# Following a minibinder through successive replacements

The starting design is a helical minibinder of 85 residues, and its target is the Mth938-like domain-containing protein.

Target sequence: MRQPPSIDAWGGGGFRVAGVWRPGSLLILDDQPRDWAVSALSDLTPEAFAEVFAAGGAVEFVLLGTGLNNALPPRPVRDALKAAGVGLEFMSTEAAARTYNVLASEGRRLAAALIAV

Starting binder: DEEEEEEERSEAFRAMLREFNRFVRGLDREEDREEVFEEALRFLREARRRLSPRDFWRFLIRFVDKMGRRSGEEDLIELLRALRR

Backbone model:
């Protein structure tokens, strides 16, 4: 049985995931929280999703938290995820964290990529 | 608003999302929780029936985002559990 981590808190430049504080941006992939070296949406590139691409089709969607406010991700990022057959939905980081918690508990396989606020 | 380029998705998806957004905007916070729960479940079941699996995923993500601004996380999880039956 899969046990996706829960995102218990966000803000202050990081996230609490499964009770453990993690400074910086967060990538949850294959139900494992990982450090994500992305600090702002404007600096986001396809290379930030290298681990998602390496998962070889196991990821149906990336849920992207864009920071304090919802904003359109850069075109190269959108194109790269589309070319890899990975769905992309984006929203503010707060909304993305809440949405991830609900959808992961429902048993869906999605990645969360959350820019810290 | 002209959404031709952004409306490459199926017309059913856009129609479902518009109906749902109207529902959310029209909700009275004093409404019966059970009635809201049942209506929300109806939207999810209709979306699952009408939409491709990929479009249903997109609808579900937007649904959870919009409802999460009004409802607690526990209520949404209960709703999704009811949907799985």
């Amino acid at each position: 049985m899969r046990q996706p981590p829960s995102i218990d808190a966000w803000g202050g430049g990081g996230f609490r995931v499964a009770g453990v504080w993690r400074p910086g941006s967060l990538l949850i992939l294959d139900d494992q929280p990982r450090d994500w070296a992305v600090s702002a949406l404007s600096d986001l590139t396809p290379e930030a999703f290298a681990e998602v691409f390496a998962a070889g089709g196991a990821v149906e969607f990336v849920l992207l938290g864009t920071g304090l406010n919802n904003a359109l991700p850069p075109r190269p990022v959108r194109d790269a995820l589309k070319a890899a057959g990975v769905g992309l939905e984006f929203m503010s980081t707060e909304a993305a964290a809440r949405t991830y918690n609900v959808l992961a508990s429902e048993g869906r396989r999605l990645a969360a990529a959350l820019i810290a606020v | 608003d002209e959404e031709e380029e952004e409306e490459e998705r199926s017309e059913a998806f856009r129609a479902m999302l518009r109906e749902f957004n109207r529902f959310v905007r029209g909700l009275d916070r004093e409404e019966d929780r059970e009635e809201v729960f049942e209506e929300a479940l109806r939207f999810l079941r209709e979306a699952r029936r009408r939409l491709s699996p990929r479009d249903f995923w997109r609808f579900l993500i937007r649904f959870v985002d919009k409802m999460g601004r009004r409802s607690g996380e526990e209520d949404l999880i209960e709703l999704l559990r009811a949907l799985r039956r």

The binder sits against the target through helices 4 and 5. Helix 4 lays Trp57, Leu60, Ile61 and Val64 across a largely hydrophobic surface that includes the target's Phe61, Val102 and Leu103, while helix 5 adds Leu76 and Leu80. Salt bridges link binder Arg58 and Arg62 to target Glu89, and binder Arg84 to target Glu106.

All structures here are computed, so read every effect on binding as a prediction, not a measurement. Each candidate carries replacements in the best binder so far, called the template, and is compared with it.

## 1. Ile61Leu and Leu76Trp

Binder Ile61 touches the target's Phe61, Glu89 and Leu103, and Leu76 rests on target Val102. Following Ile61Leu and Leu76Trp, the complex is predicted to be less stable. No reliable pose emerges, so the new contacts are unknown. Leucine's different branching or tryptophan's bulk may spoil the fit. The starting design remains the template.

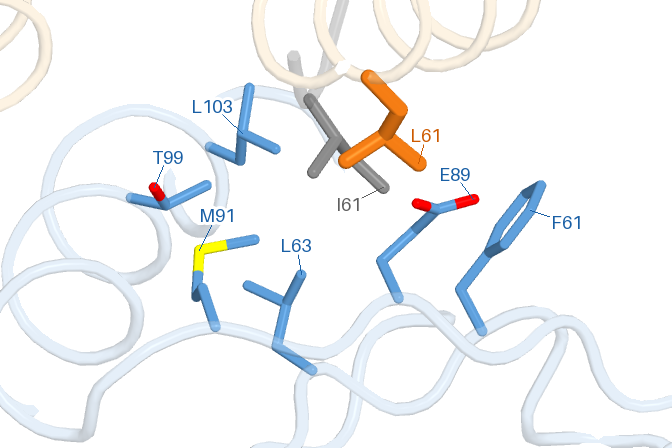
Ile61Leu, with the old side chain gray, the new one orange and target residues, including Phe61, Glu89 and Leu103, blue. In every panel, a dashed line is a polar contact in that particular model; only those that persist from model to model count as bonds in the text.

## 2. Arg58Glu and Glu73Asp

Arg58 on helix 4 lies against target Phe61 and pairs with Glu89, while Glu73 on helix 5 grazes target Asn101 and Val102. Bearing Arg58Glu and Glu73Asp, the binder is expected to bind much less strongly. Its placement is uncertain, but a negative charge beside target Glu89 could be repulsive. Neither replacement is kept.

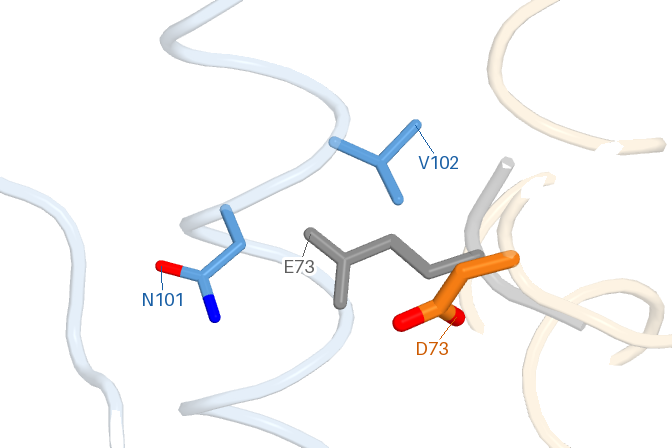
Glu73Asp, overlaid on the template's pose, near target Asn101 and Val102.

## 3. Ile61Gln and Leu80Ala

Binder Ile61 meets target Phe61, Glu89 and Leu103, and Leu80 on helix 5 meets target Val102 and Glu106. Given Ile61Gln and Leu80Ala, predicted binding drops sharply. There is no dependable pose to inspect. Making one hydrophobic side chain polar and shortening another probably weakens the packing, and the template stays as it is.

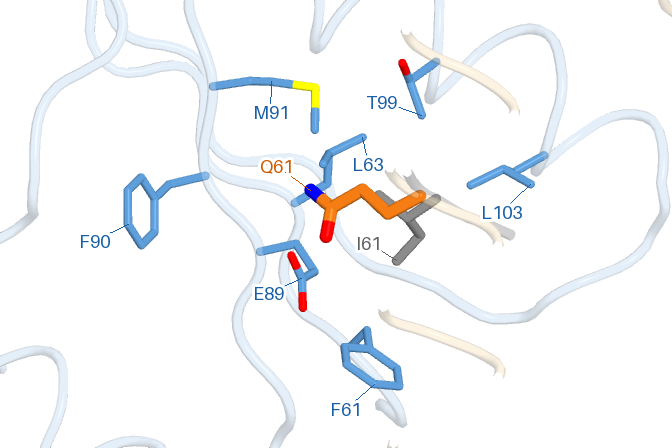
Ile61Gln, overlaid on the template's pose, with target Phe61, Glu89 and Leu103.

## 4. Arg58Leu and Ile61Leu

Both original residues on helix 4 contact the target's Phe61 and Glu89. With Arg58Leu and Ile61Leu present, the binder's hold is expected to loosen. Again the pose is unresolved, and the pair is dropped. Leucine at binder position 61 has now appeared in two weaker candidates, suggesting that isoleucine's shape matters, though neither tests it alone.

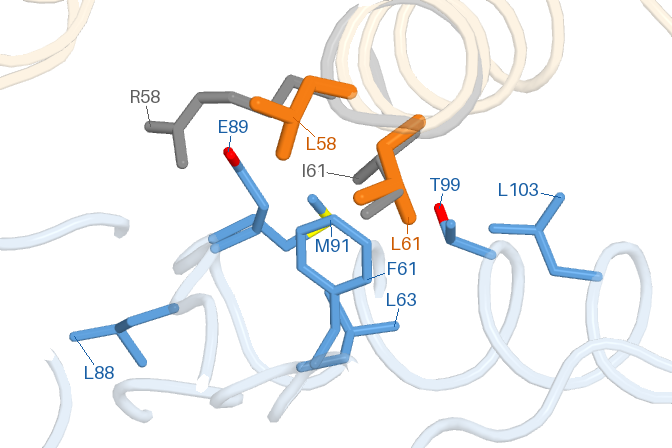
Arg58Leu and Ile61Leu beside target Phe61, Glu89 and Leu103.

## 5. Glu5Arg and Asp65Ser

Glu5 on helix 1 has no lasting contact with the target, and Asp65 on helix 4 lies against target Met91. The computed effect of Glu5Arg with Asp65Ser is strongly favorable, and this candidate becomes the template.

Ser65 still touches Met91, and Arg5 has no steady partner in this model. Elsewhere, binder Arg54 now meets target Phe61 and hydrogen bonds to the backbone of Gly85, while binder Arg62 settles against target Glu89. Shedding negative charge may ease the approach to that acidic residue, but neither replacement can take the credit alone.

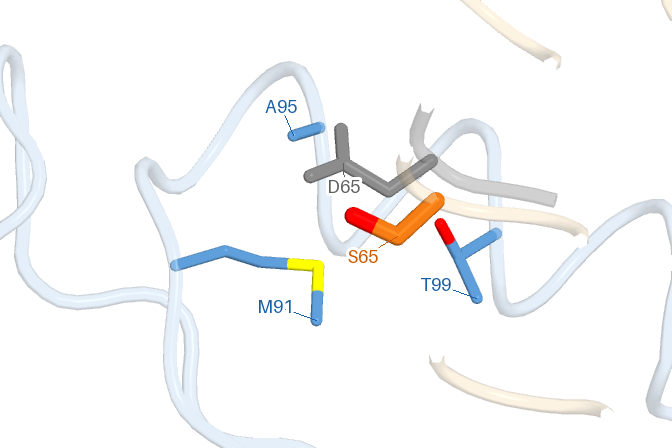
Asp65Ser with target Met91, Ala95 and Thr99.

## 6. Pro53Ser and Trp57Phe

On helix 4 of the template, Pro53 makes no steady target contact, whereas Trp57 touches target Phe61, Leu103, Glu106 and Leu110. Pro53Ser and Trp57Phe on the binder: predicted binding is up against the template, and both carry forward.

Ser53 hydrogen bonds to target Arg108 through its backbone and its side chain. Phe57 fits against target Phe61, Leu103, Arg108 and Leu110. Serine offers hydrogen-bonding groups that proline lacks, and the smaller ring may leave Arg108 room while still covering the hydrophobic patch.

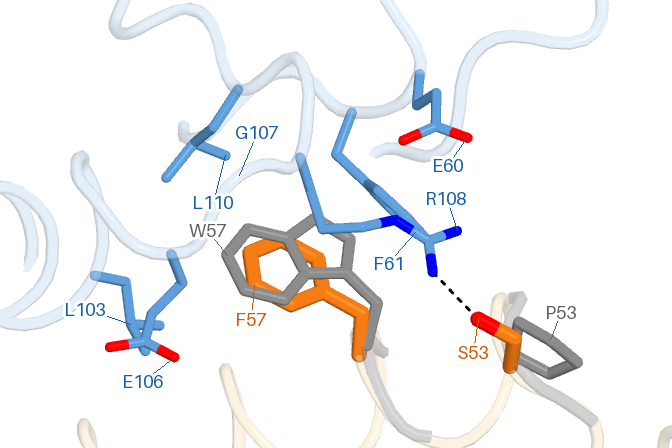
Pro53Ser and Trp57Phe with target Phe61, Leu103, Arg108 and Leu110.

## 7. Leu60Phe and Ile61Met

Binder Leu60 and Ile61 both press on target Leu103, with Ile61 also reaching the target's Phe61 and Glu89. Following Leu60Phe and Ile61Met, the modelled complex is far less stable, so the template stands.

The new side chains keep the same partners, but the binder shifts. Its Arg58 and Arg62 lose their packing against target Glu89, and its Glu73 no longer rests on Asn101. The bulkier ring or longer chain may push the helix out of place.

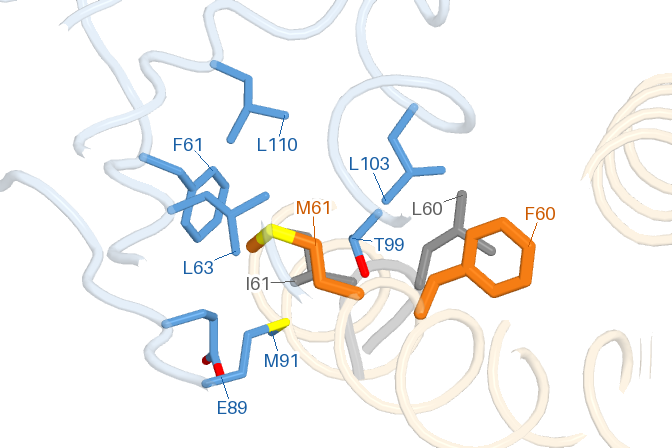
Leu60Phe and Ile61Met near target Phe61, Glu89 and Leu103.

## 8. Glu6Gln and Ile61Val

Glu6 on helix 1 forms a salt bridge with target Lys82, and Ile61 spans target Phe61, Glu89 and Leu103. Bearing Glu6Gln and Ile61Val, the binder is predicted to bind far less strongly, and neither is retained.

Gln6 loses the bridge, and the shorter Val61 no longer reaches target Phe61. Binder Ser53 and Phe57 also lose contacts with target Arg108, as does binder Arg62 with Glu89. Lost charge pairing and looser packing could both contribute.

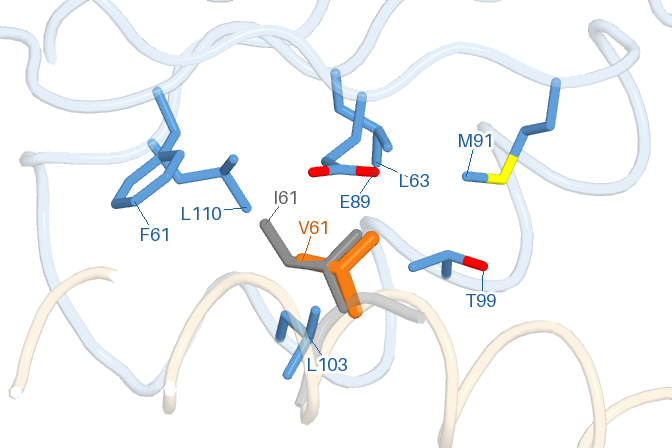
Ile61Val with target Phe61, Glu89 and Leu103.

## 9. Arg58Ile, Gly72Ser and Ile77Lys

Binder Arg58 lies along target Phe61 and Glu89, Gly72 sits in a loop without steady target contact, and Ile77 on helix 5 touches target Val102. Given Arg58Ile, Gly72Ser and Ile77Lys, predicted binding rises. All three enter the template.

Ile58 and Lys77 keep their predecessors' partners, Ser72 gains none, and binder Ile61 loses touch with target Phe61. These contacts do not readily explain the gain, though a compact hydrophobic residue at 58 may suit the target's aromatic ring.

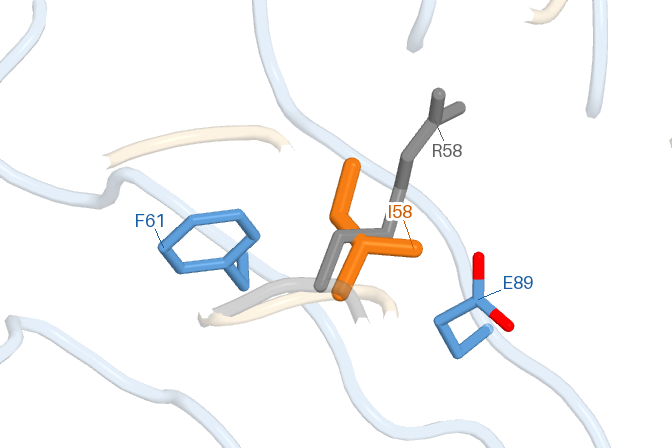
Arg58Ile beside target Phe61 and Glu89.

## 10. Arg5Leu and Val64Tyr

In this template, Arg5 rests on target Phe90, and Val64 nestles among target Thr99, Val102 and Leu103. With Arg5Leu and Val64Tyr present, the binder's hold is predicted to loosen, and both are set aside.

Leu5 still meets Phe90, but Tyr64 retains only Val102. Binder Glu73 loses contact with Val102, while binder Glu4 gains a salt bridge to target Arg75. Tyrosine is probably too large for the space that valine fills.

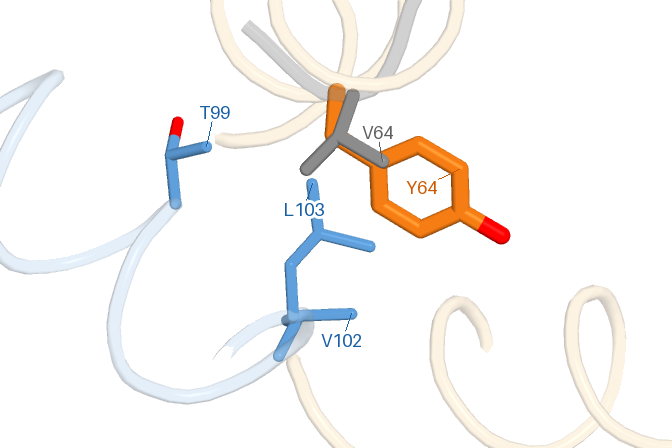
Val64Tyr with target Thr99, Val102 and Leu103.

## 11. Phe57Ile, Arg62Met and Glu73Leu

Binder Phe57 covers target Phe61, Leu103, Arg108 and Leu110. Arg62 pairs with target Glu89, and Glu73 hydrogen bonds to target Asn101 and touches Val102. The computed effect of Phe57Ile, Arg62Met and Glu73Leu is strongly unfavorable, leaving the template unchanged.

Ile57 misses Leu103 and Leu110, Met62 has no steady partner, and Leu73 keeps only Val102. The backbone hydrogen bond from binder Ser53 to Arg108 also disappears. Aliphatic side chains seem to be poor stand-ins for the broad ring and charged groups, though their separate costs are unknown.

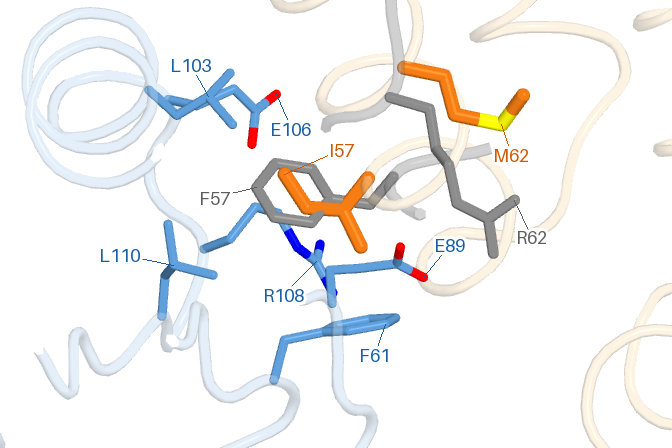
Phe57Ile and Arg62Met with target Phe61, Glu89, Leu103 and Arg108.

## 12. Ser53Ala, Ile58Val and Ser65Asn

Along helix 4, Ser53 bonds to target Arg108, Ile58 touches target Phe61 and Glu89, and Ser65 meets target Met91. Ser53Ala, Ile58Val and Ser65Asn on the binder: predicted binding is roughly flat, and the template is retained.

Val58 and Asn65 keep the same partners, while Ala53 only brushes Arg108. The serine's hydrogen bonds may therefore be dispensable, unless the other replacements offset their loss.

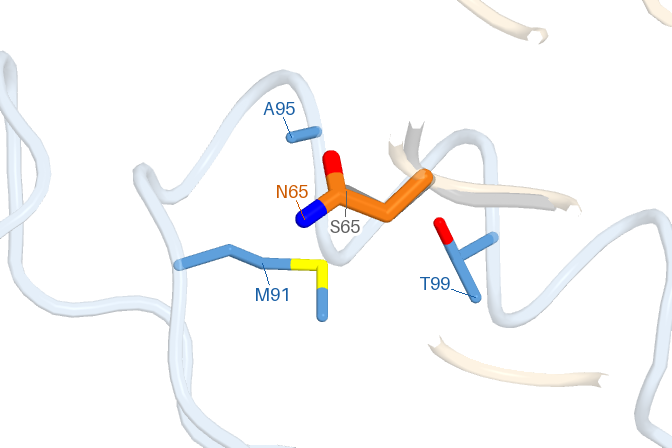
Ser65Asn near target Met91, Ala95 and Thr99.

## 13. Arg70Phe and Ser71Met

Neither Arg70, at the end of helix 4, nor Ser71, in the adjoining loop, touches the target consistently. Following Arg70Phe and Ser71Met, the complex is predicted to be about equally stable. The new side chains also stay clear of the target, which likely explains the lack of effect. They are not carried forward.

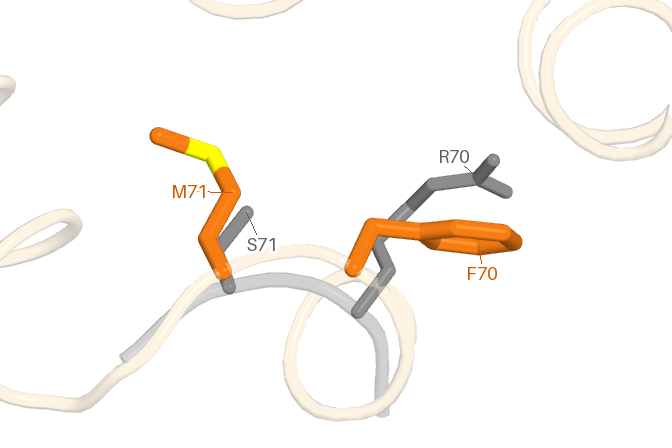
Arg70Phe and Ser71Met, with no target residue near enough to be drawn.

## 14. Glu8Gln, Leu60Tyr and Val64Ala

Glu8 on helix 1 grazes target Lys82, Leu60 rests on target Leu103, and Val64 contacts target Thr99, Val102 and Leu103. Bearing Glu8Gln, Leu60Tyr and Val64Ala, the binder is expected to bind much less strongly, so the template stays.

Gln8 has no steady contact, Tyr60 still meets Leu103, and Ala64 just skims Thr99. Alanine probably leaves a gap, and the aromatic ring at 60 may fit less well than leucine.

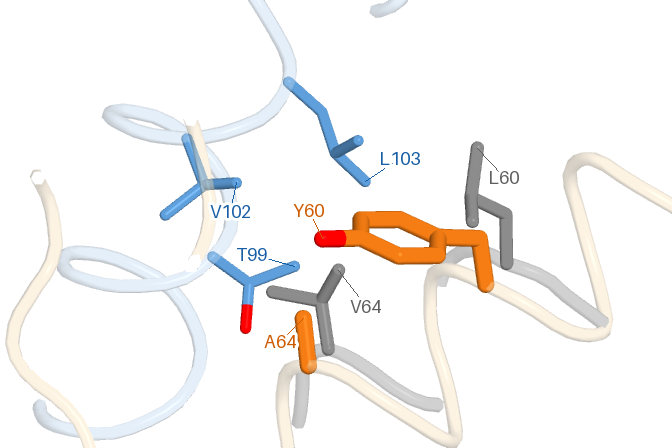
Leu60Tyr and Val64Ala with target Thr99, Val102 and Leu103.

## 15. Arg62Pro and Arg84Lys

Arg62 on helix 4 and Arg84 on helix 5 form salt bridges with target Glu89 and Glu106, respectively. Given Arg62Pro and Arg84Lys, predicted binding drops steeply, and both are discarded.

Lys84 preserves its bridge, but Pro62 loses hold of the target. Binder Ser53 and Phe57 let go of target Arg108, although binder Arg54 gains a bridge to target Glu60. Proline is the likelier cause, since it removes a charge and tends to distort helices.

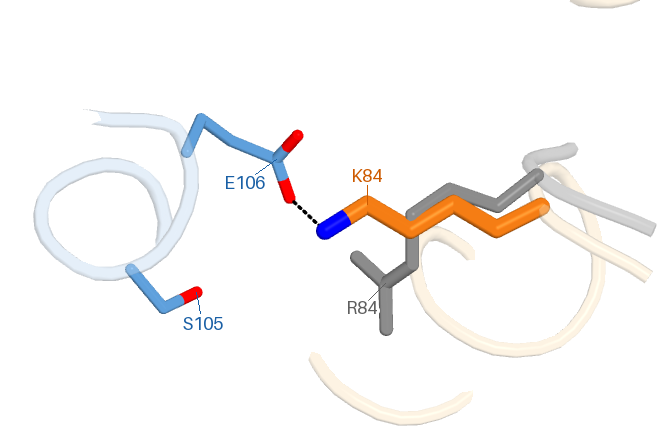
Arg84Lys beside target Ser105 and Glu106.

## 16. Arg5Tyr, Ser65Asp and Leu76Met

Binder Arg5, Ser65 and Leu76 touch target Phe90, Met91 and Val102, respectively. With Arg5Tyr, Ser65Asp and Leu76Met present, the binder's hold is expected to stay about the same, and the template is kept.

Tyr5 reaches target Leu72, Arg78 and Phe90 and hydrogen bonds to the backbone of Leu88. Asp65 and Met76 keep the old partners, while binder Lys77 slips off Val102. Tyrosine's added contacts may balance a cost elsewhere, or restoring aspartate at 65 may simply matter little.

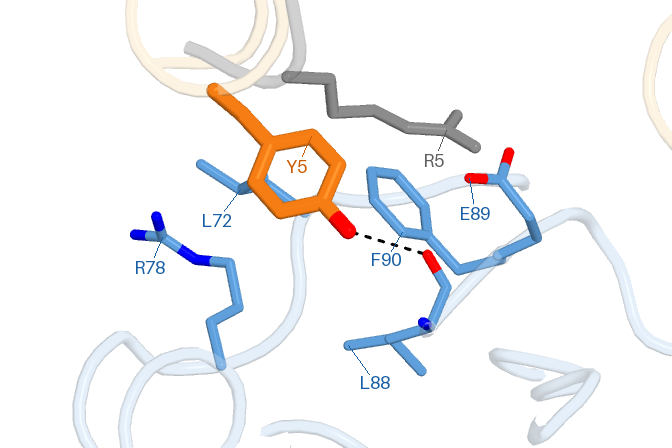
Arg5Tyr with target Leu72, Arg78, Leu88 and Phe90.

## What the target wants from a binder

The best design overall is candidate 9, predicted to bind far better than the start. It carries Glu5Arg, Pro53Ser, Trp57Phe, Arg58Ile, Asp65Ser, Gly72Ser and Ile77Lys, and its interface is modelled with confidence.

Final binder: DEEEREEERSEAFRAMLREFNRFVRGLDREEDREEVFEEALRFLREARRRLSSRDFFIFLIRFVSKMGRRSSEEDLKELLRALRR

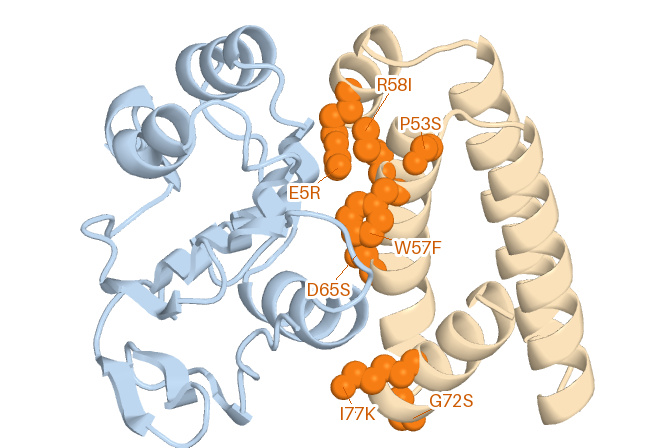
The final complex, with the target pale blue, the binder pale orange and side chains that differ from the start as orange spheres.

The predictions favor a closely fitted hydrophobic face on helix 4, laid over the target's Phe61, Val102, Leu103 and Leu110. On the binder, that means phenylalanine at 57, isoleucine or perhaps valine at 58, leucine at 60, isoleucine at 61 and valine at 64. Helix 5 extends this face through Leu76 and Leu80.

Around it, the favored design pairs positive side chains at binder positions 9 and 62 with target Glu89, and one at 84 with target Glu106. Binder Glu73 hydrogen bonds to target Asn101, and binder Arg54 to the target's backbone. Binder positions 5, 53, 65, 70 and 71 appear more tolerant.

Because the replacements come in groups, each preference is an inference. Still, the predictions argue against aromatic rings at binder position 60, reshaping Ile61, a much larger or smaller residue at 64, a negative charge at 58, and giving up Arg62, whether for methionine or for helix-breaking proline.